An arginine on one of the target's helices offers a binder several things at once: a positive charge, hydrogen-bond donors and a long stem to pack against. It belongs to a probable Fe(2+)-trafficking protein from the Terrabacteria group, and the design we follow is an 87-residue minibinder. All structures and binding effects here come from computation, with no measurement behind them.

Target sequence: MSRTVHCVKLGKDLPGLEEPPFPGALGERIYENVSAEAYELWKPHLTTIINHYGLNPADPETRRMLRQEMEAFFFGQENLEADNLSPDTVQQ

Starting binder: MSEREKIKEEVKKKLKEIEKRLEELKEKFEEEPDLSDEEIGKMMEELAEMNLFLRDVMQKFPELAEEALKLQQKVLQFLVFELPDPQ

Folding the sequences together gives this model.
Amino acid sequence: MSRTVHCVKLGKDLPGLEEPPFPGALGERIYENVSAEAYELWKPHLTTIINHYGLNPADPETRRMLRQEMEAFFFGQENLEADNLSPDTVQQ
Amino acid sequence: MSEREKIKEEVKKKLKEIEKRLEELKEKFEEEPDLSDEEIGKMMEELAEMNLFLRDVMQKFPELAEEALKLQQKVLQFLVFELPDPQ
């Protein structure tokens, strides 16, 4: 049976990836926190970015930007939650 | 068979060839994880050419766009995230 993760993108327990999708800290974070189903949602998003902007996917700067986009895609909702936790929300 | 259907069949054949070649490249990378920067660079060039062809297919053949897009996703995922940066 495949492993189960609490998928931060879809907000429920779902089958995870069999292994980290790629090496490095982002790949490990996805492996631990993103379901296989949610990872499939990234793929159309990636192609949309590439095709809309006519990016060269072999270019090192483009690869770096796309990794940032992937991180925002899966975990950027946490940044919105951080804004909601401004000093106005909680004071000591 | 119409001229457009002949071209469409040729394009479908190239899509299958690209998919087979992609799997060959992934298998080579898995079997030889310490490939040289030069070999990685050649893989990246070949994958980038596949990406351009697939974009062209999607623009010119709407009825093949879903198939080409799915293959493009596989090509891009390997090229952008799975291959290391060449030095």

At the start, that arginine, target R63, forms a salt bridge with binder D85 and hydrogen bonds with the binder's backbone at V80 and L83. The binder's third helix supplies most of the other contacts, with help from the second. Each trial makes substitutions in the template, meaning the best design so far, and is judged against it.

## Trial 1: Two rings

Problem: What happens with N51W/L69H, which puts a ring on each of the binder's second and third helices?

Solution: The pair is predicted to destabilize the complex severely. In the template, binder N51 rests on target P57 and binder L69 on target T47. The variant cannot be placed on the target with confidence, so there are no new contacts to read. Tryptophan may be too bulky or histidine too polar, but their effects cannot be separated.

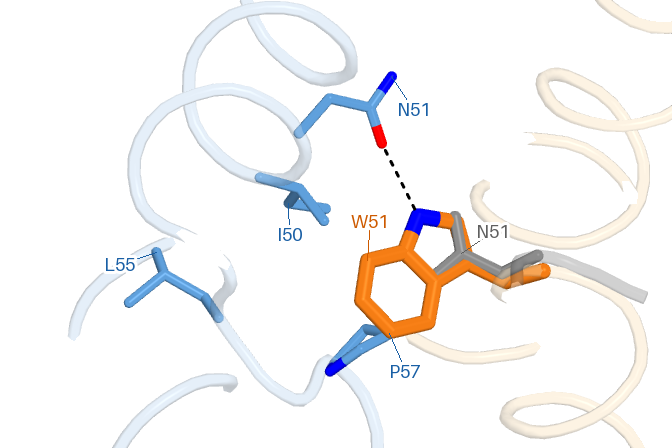
Binder N51W near target I50, N51, L55 and P57, with the old side chain in gray, the new one in orange and the target's residues in blue. Only one of the repeated predictions is pictured each time, with dashes for its possible hydrogen bonds; the text follows the consensus of the predictions, so the two can differ.

## Trial 2: A pair of methionines

Problem: How does the binder respond to M44L/M58Q, both in its second helix?

Solution: Predicted stability is essentially unchanged, and the template stays. Binder M44 lies against target A58 and R63, which the shorter leucine only grazes. Position 58 hardly reaches target N51 with either side chain. Elsewhere, binder V80 loses packing against target P57 and R63, while the backbone of binder L83 gains a hydrogen bond to target R67. These changes may offset one another.

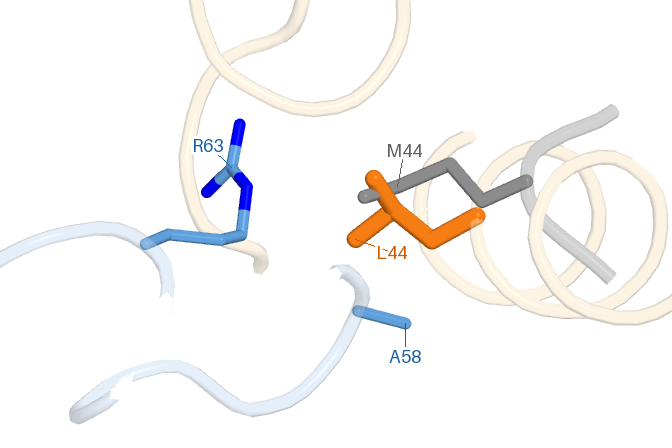
Binder M44L beside target A58 and R63.

## Trial 3: Leucine to phenylalanine

Problem: What does L69F do on the binder's third helix?

Solution: It is predicted to stabilize the complex, and L69F enters the template. Leucine packs against target T47 alone, whereas phenylalanine also reaches P44. A flat ring suits the nonpolar faces of proline and threonine. The wider coverage probably outweighs the packing lost between binder N51 and target P57, and between binder L76 and target L46.

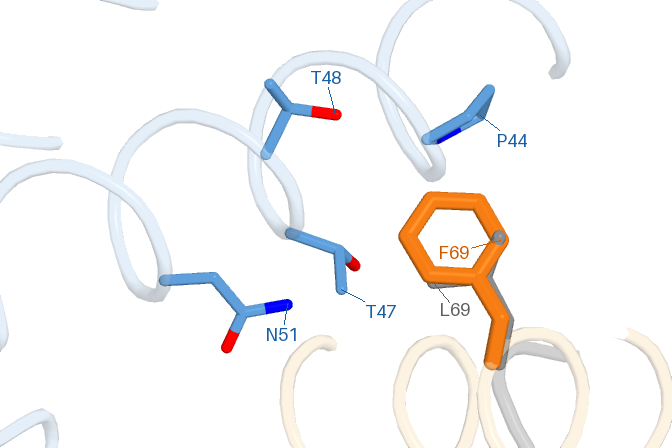
Binder L69F with target P44, T47, T48 and N51.

## Trial 4: Adding a hydroxyl

Problem: How does F69Y compare, with one extra oxygen on the binder's ring?

Solution: A large destabilization is predicted, so phenylalanine stays. Both rings pack against target P44 and T47, and the contacts do not explain the gap. One possibility is that the hydroxyl gives up water without finding a partner.

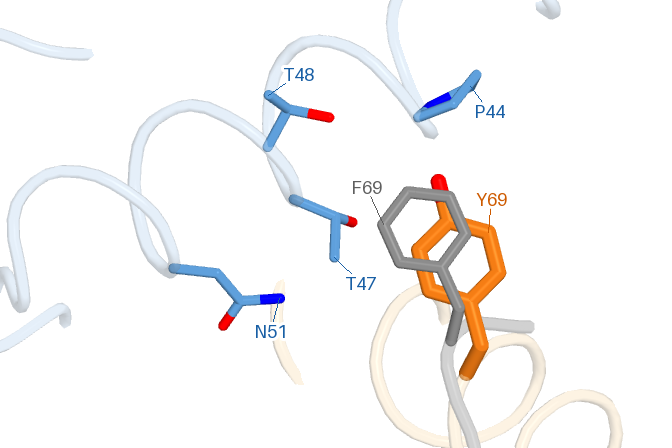
Binder F69Y with target P44, T47, T48 and N51.

## Trial 5: Valine to leucine

Problem: What is the effect of V80L, near the end of the binder's third helix?

Solution: This substitution is predicted to destabilize the complex and is dropped. Leucine keeps valine's packing against target P57, R63 and L66, preserves the backbone hydrogen bond to R63, and adds target L46. However, neighboring binder F81 loses its contacts with L46 and L66. The longer side chain seems to compete for space that the ring already uses well.

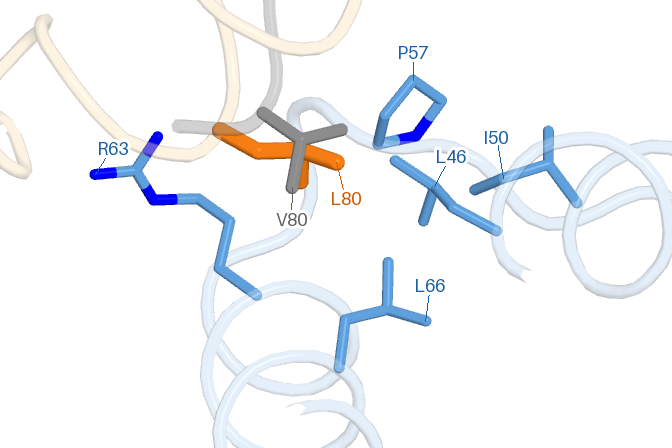
Binder V80L among target L46, I50, P57, R63 and L66.

## Trial 6: Longer side chains

Problem: Where does N51R/L79M leave the binder, with a more flexible side chain at each position?

Solution: The modelled complex is destabilized, and neither substitution is kept. Binder N51 only brushes target I50 and P57, while arginine makes a hydrogen bond to the target's own N51. Binder M79 covers target P57 and A58 much as leucine does. Binder F81 again loses target L66, which may contribute, though the cost cannot be assigned to either substitution.

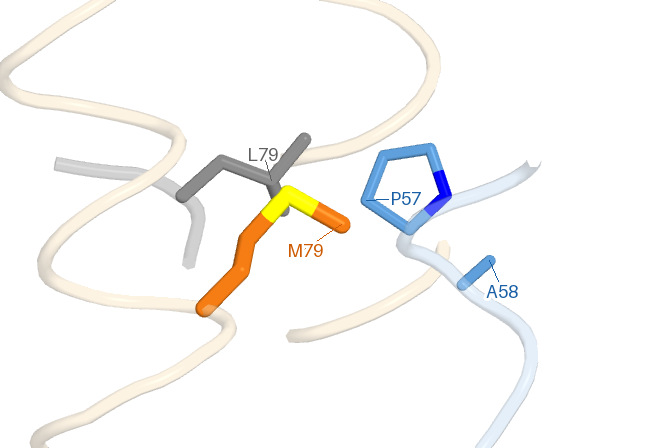
Binder L79M beside target P57 and A58.

## Trial 7: Lysine and leucine

Problem: What follows from Q72K/F81L, both on the binder's third helix?

Solution: Together they are predicted to destabilize the complex drastically. In the template, binder Q72 packs on target T47 and hydrogen bonds to target N51. Binder F81 fills a largely hydrophobic pocket formed by target F22, W42, L46, L66, R67 and M70. No reliable bound arrangement emerges for the variant. Leucine may underfill the pocket, and lysine cannot accept a hydrogen bond as glutamine can, so either could be responsible.

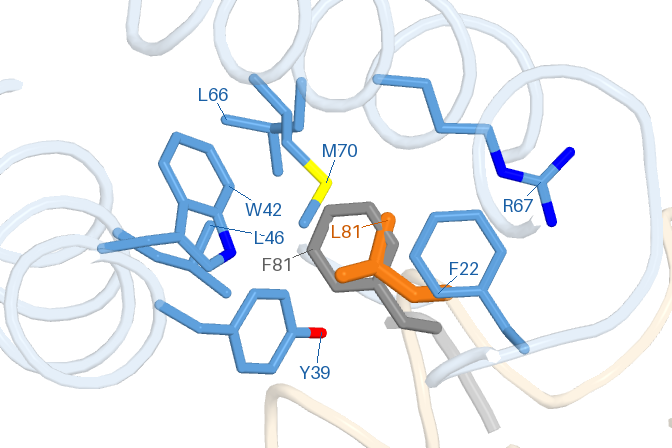
Binder F81L among target F22, Y39, W42, L46, L66, R67 and M70.

## Trial 8: Phenylalanine to glycine

Problem: How does the binder fare with F69G, which removes a side chain altogether?

Solution: Destabilization is the prediction, and F69 remains. The ring's packing against target P44 and T47 disappears, and glycine makes no lasting contact, although binder L76 regains target L46. This supports the idea that covering the patch matters. Glycine's flexibility may also weaken the helix.

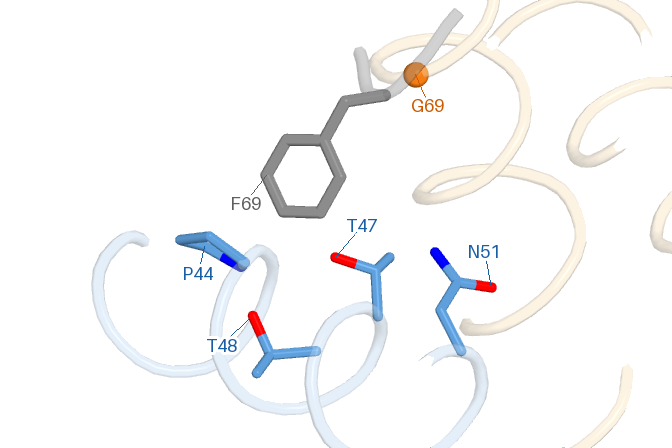
Binder F69G with target P44, T47, T48 and N51.

## Trial 9: A proline in the tail

Problem: Does P84R, in the binder's C-terminal loop, make a difference?

Solution: The complex is predicted to be about as stable as before, so the template is unchanged. Proline and arginine both merely skim target R63. An arginine here can probably point into solvent, keeping the like charges apart.

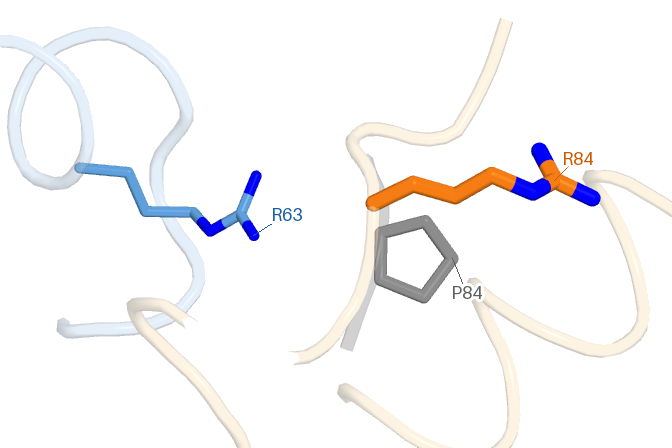
Binder P84R near target R63.

## Trial 10: Leucine to alanine

Problem: What comes of L79A, late in the binder's third helix?

Solution: Alanine is predicted to destabilize the complex, and leucine is retained. Binder L79 packs against P57 and A58 in a target loop, and a methyl group loses that packing. The variant shows a hydrogen bond from the backbone at 79 to target R63, and binder N51 returns to target P57. Apparently these do not make up for the lost nonpolar cover.

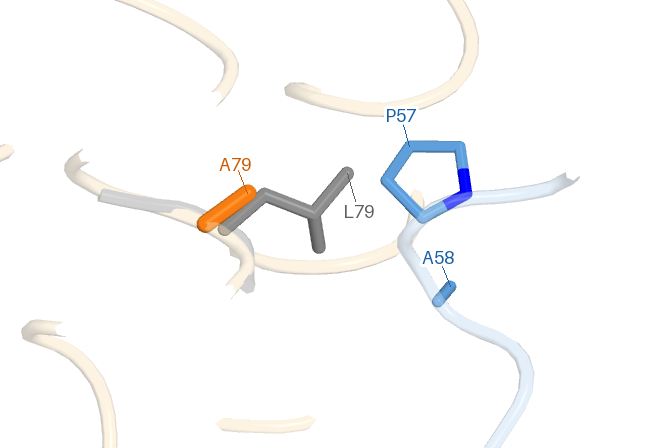
Binder L79A beside target P57 and A58.

## Trial 11: Alanine and lysine

Problem: What does V57A/E66K do, trimming the binder's second helix and reversing a charge on its third?

Solution: The pair is predicted to stabilize the complex, and both join the template. Neither position touches the target consistently, before or after, so contacts offer no explanation. Alanine favors helices more than valine does, and lysine alters the binder's charge balance, but either route is conjecture.

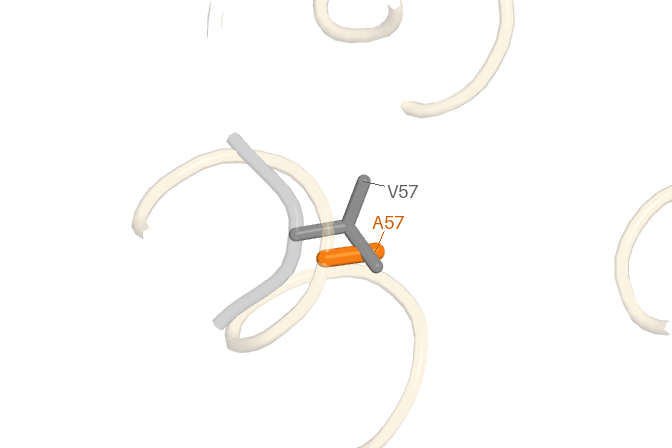
Binder V57A, with no target residue close enough to be drawn.

## Trial 12: Glutamine and glutamate

Problem: How does M58Q/K74E play out, with one substitution on each of those same helices?

Solution: The prediction is a more stable complex, and both are carried forward. Binder position 58 still only grazes target N51, and neither lysine nor glutamate at 74 holds a steady contact in this comparison. The acid may suit the positive charge of nearby target K43. M58Q was part of a neutral pair earlier, which hints at a role for K74E without isolating it.

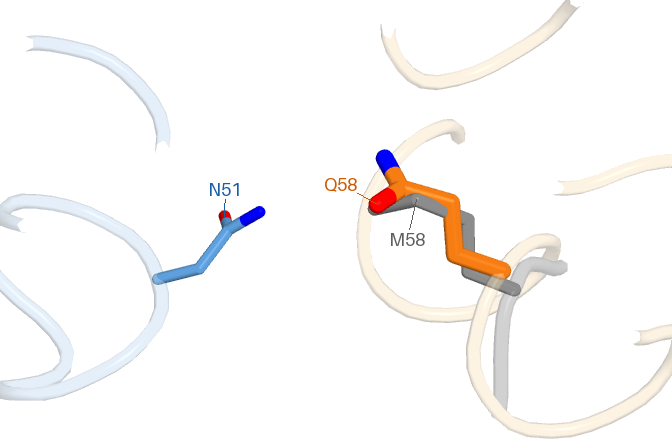
Binder M58Q near target N51.

## Trial 13: Tyrosine with arginine

Problem: What happens when the binder takes F69Y/Q72R, about a helical turn apart?

Solution: This combination is predicted to destabilize the complex and is set aside. Binder R72 keeps glutamine's contacts with target T47 and N51, but Y69 only brushes K43, P44 and T47, giving up phenylalanine's packing. Binder R55 loses its hold on target N51, and binder Q73 comes off target P44. In exchange, binder Q73 and Q77 hydrogen bond to the target backbone at K43 and P21, respectively, and binder L76 meets target L46. Tyrosine's earlier result makes it a plausible cause, though arginine may contribute.

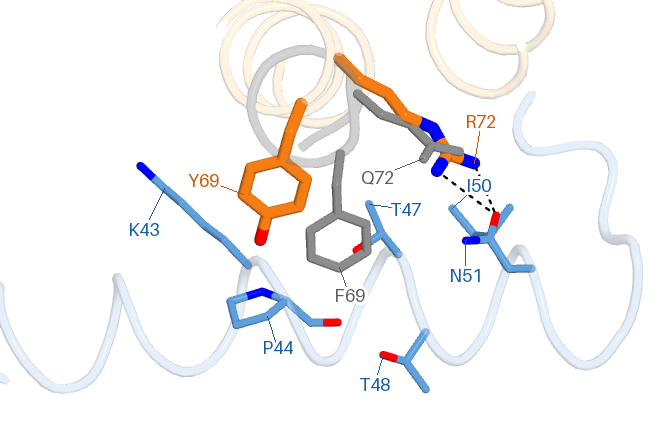
Binder F69Y/Q72R with target K43, P44, T47, T48, I50 and N51.

## Trial 14: Aspartate to lysine

Problem: What is the result of D85K, a charge reversal in the binder's tail?

Solution: Reversing the charge is predicted to destabilize the complex, so D85 stays. The aspartate forms salt bridges with target R63 and R64, while lysine scarcely contacts R63. The template's hydrogen bond from the backbone of binder L79 to R63 also goes, though binder Q77 gains one to target W42. Trading attraction for repulsion beside the arginines is the likely cost.

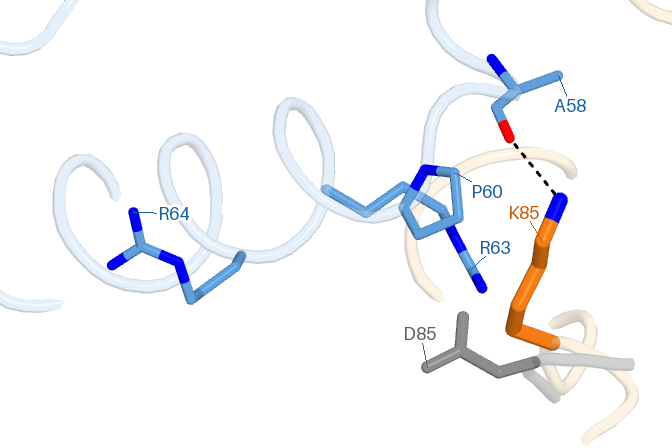
Binder D85K near target A58, P60, R63 and R64.

## Trial 15: Glutamine to methionine

Problem: How does Q77M affect things, in the binder's third helix?

Solution: Methionine is predicted to stabilize the complex and becomes part of the template. Glutamine hydrogen bonds to target Y39 and packs against K43. Methionine gives up that bond but nestles against target Y39, W42, K43 and L46. Aromatic rings, a leucine and a lysine's stem make a mostly nonpolar surface, which a flexible hydrophobic chain plausibly fits better than an amide.

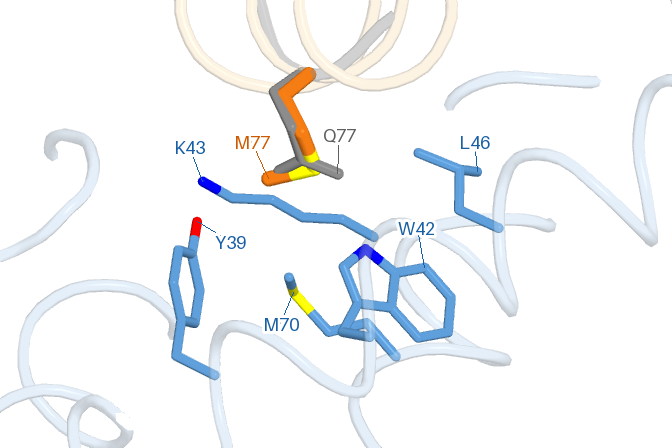
Binder Q77M among target Y39, W42, K43, L46 and M70.

## Trial 16: Methionine to tryptophan

Problem: What about M77W, a larger hydrophobic side chain at the same binder position?

Solution: The complex is predicted to be strongly destabilized, and methionine is kept. Tryptophan still meets target Y39, W42 and K43, but exchanges L46 for M70. That swap alone hardly explains so large a drop. The rigid rings may be unable to settle where methionine can bend to fit.

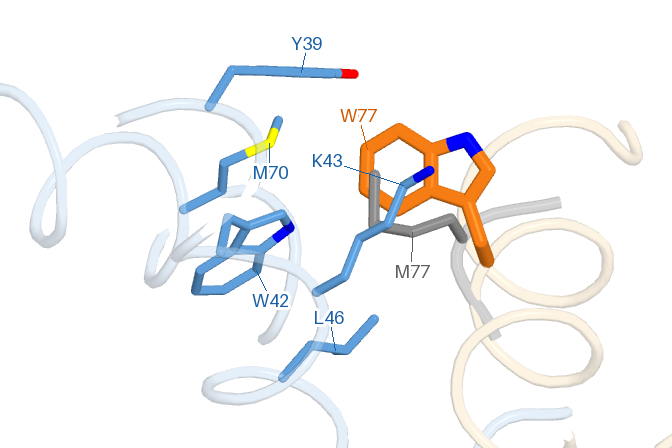
Binder M77W among target Y39, W42, K43, L46 and M70.

## The resulting design

The best design is the one from trial 15, carrying V57A/M58Q/E66K/L69F/K74E/Q77M.

Final binder: MSEREKIKEEVKKKLKEIEKRLEELKEKFEEEPDLSDEEIGKMMEELAEMNLFLRDAQQKFPELAKEAFKLQQEVLMFLVFELPDPQ

It is predicted to form a much more stable complex than the starting binder, with a confidently modelled interface. In this model, binder E74 does form a salt bridge with target K43.

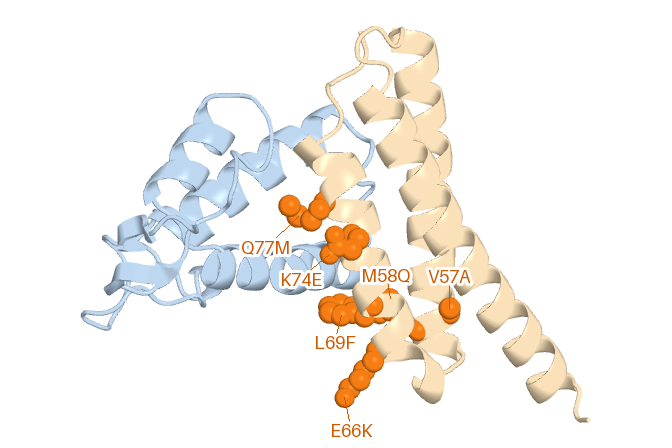
The whole final complex, with the target in pale blue, the binder in pale orange and the side chains that differ from the start as orange spheres.

## What this target wants

The predictions favor a helix with closely fitted nonpolar side chains: phenylalanine at binder position 69 over target P44 and T47, methionine at 77 against Y39, W42, K43 and L46, leucine at 79 on the P57 and A58 loop, and a compact valine at 80. Binder F81 fills the hydrophobic pocket and Q72 hydrogen bonds to target N51, though these two were only changed together. Binder M44, R55, Q73 and L76 complete the packing.

Around that core, the models favor an acid at binder 85 and backbone hydrogen bonds from 79, 80 and 83, all engaging target R63. An acid at 74 facing target K43 may also help. They disfavor tyrosine or glycine at 69, tryptophan at 77, alanine at 79, leucine at 80 and lysine at 85. Against this target, shape and polarity appear to count for more than added bulk.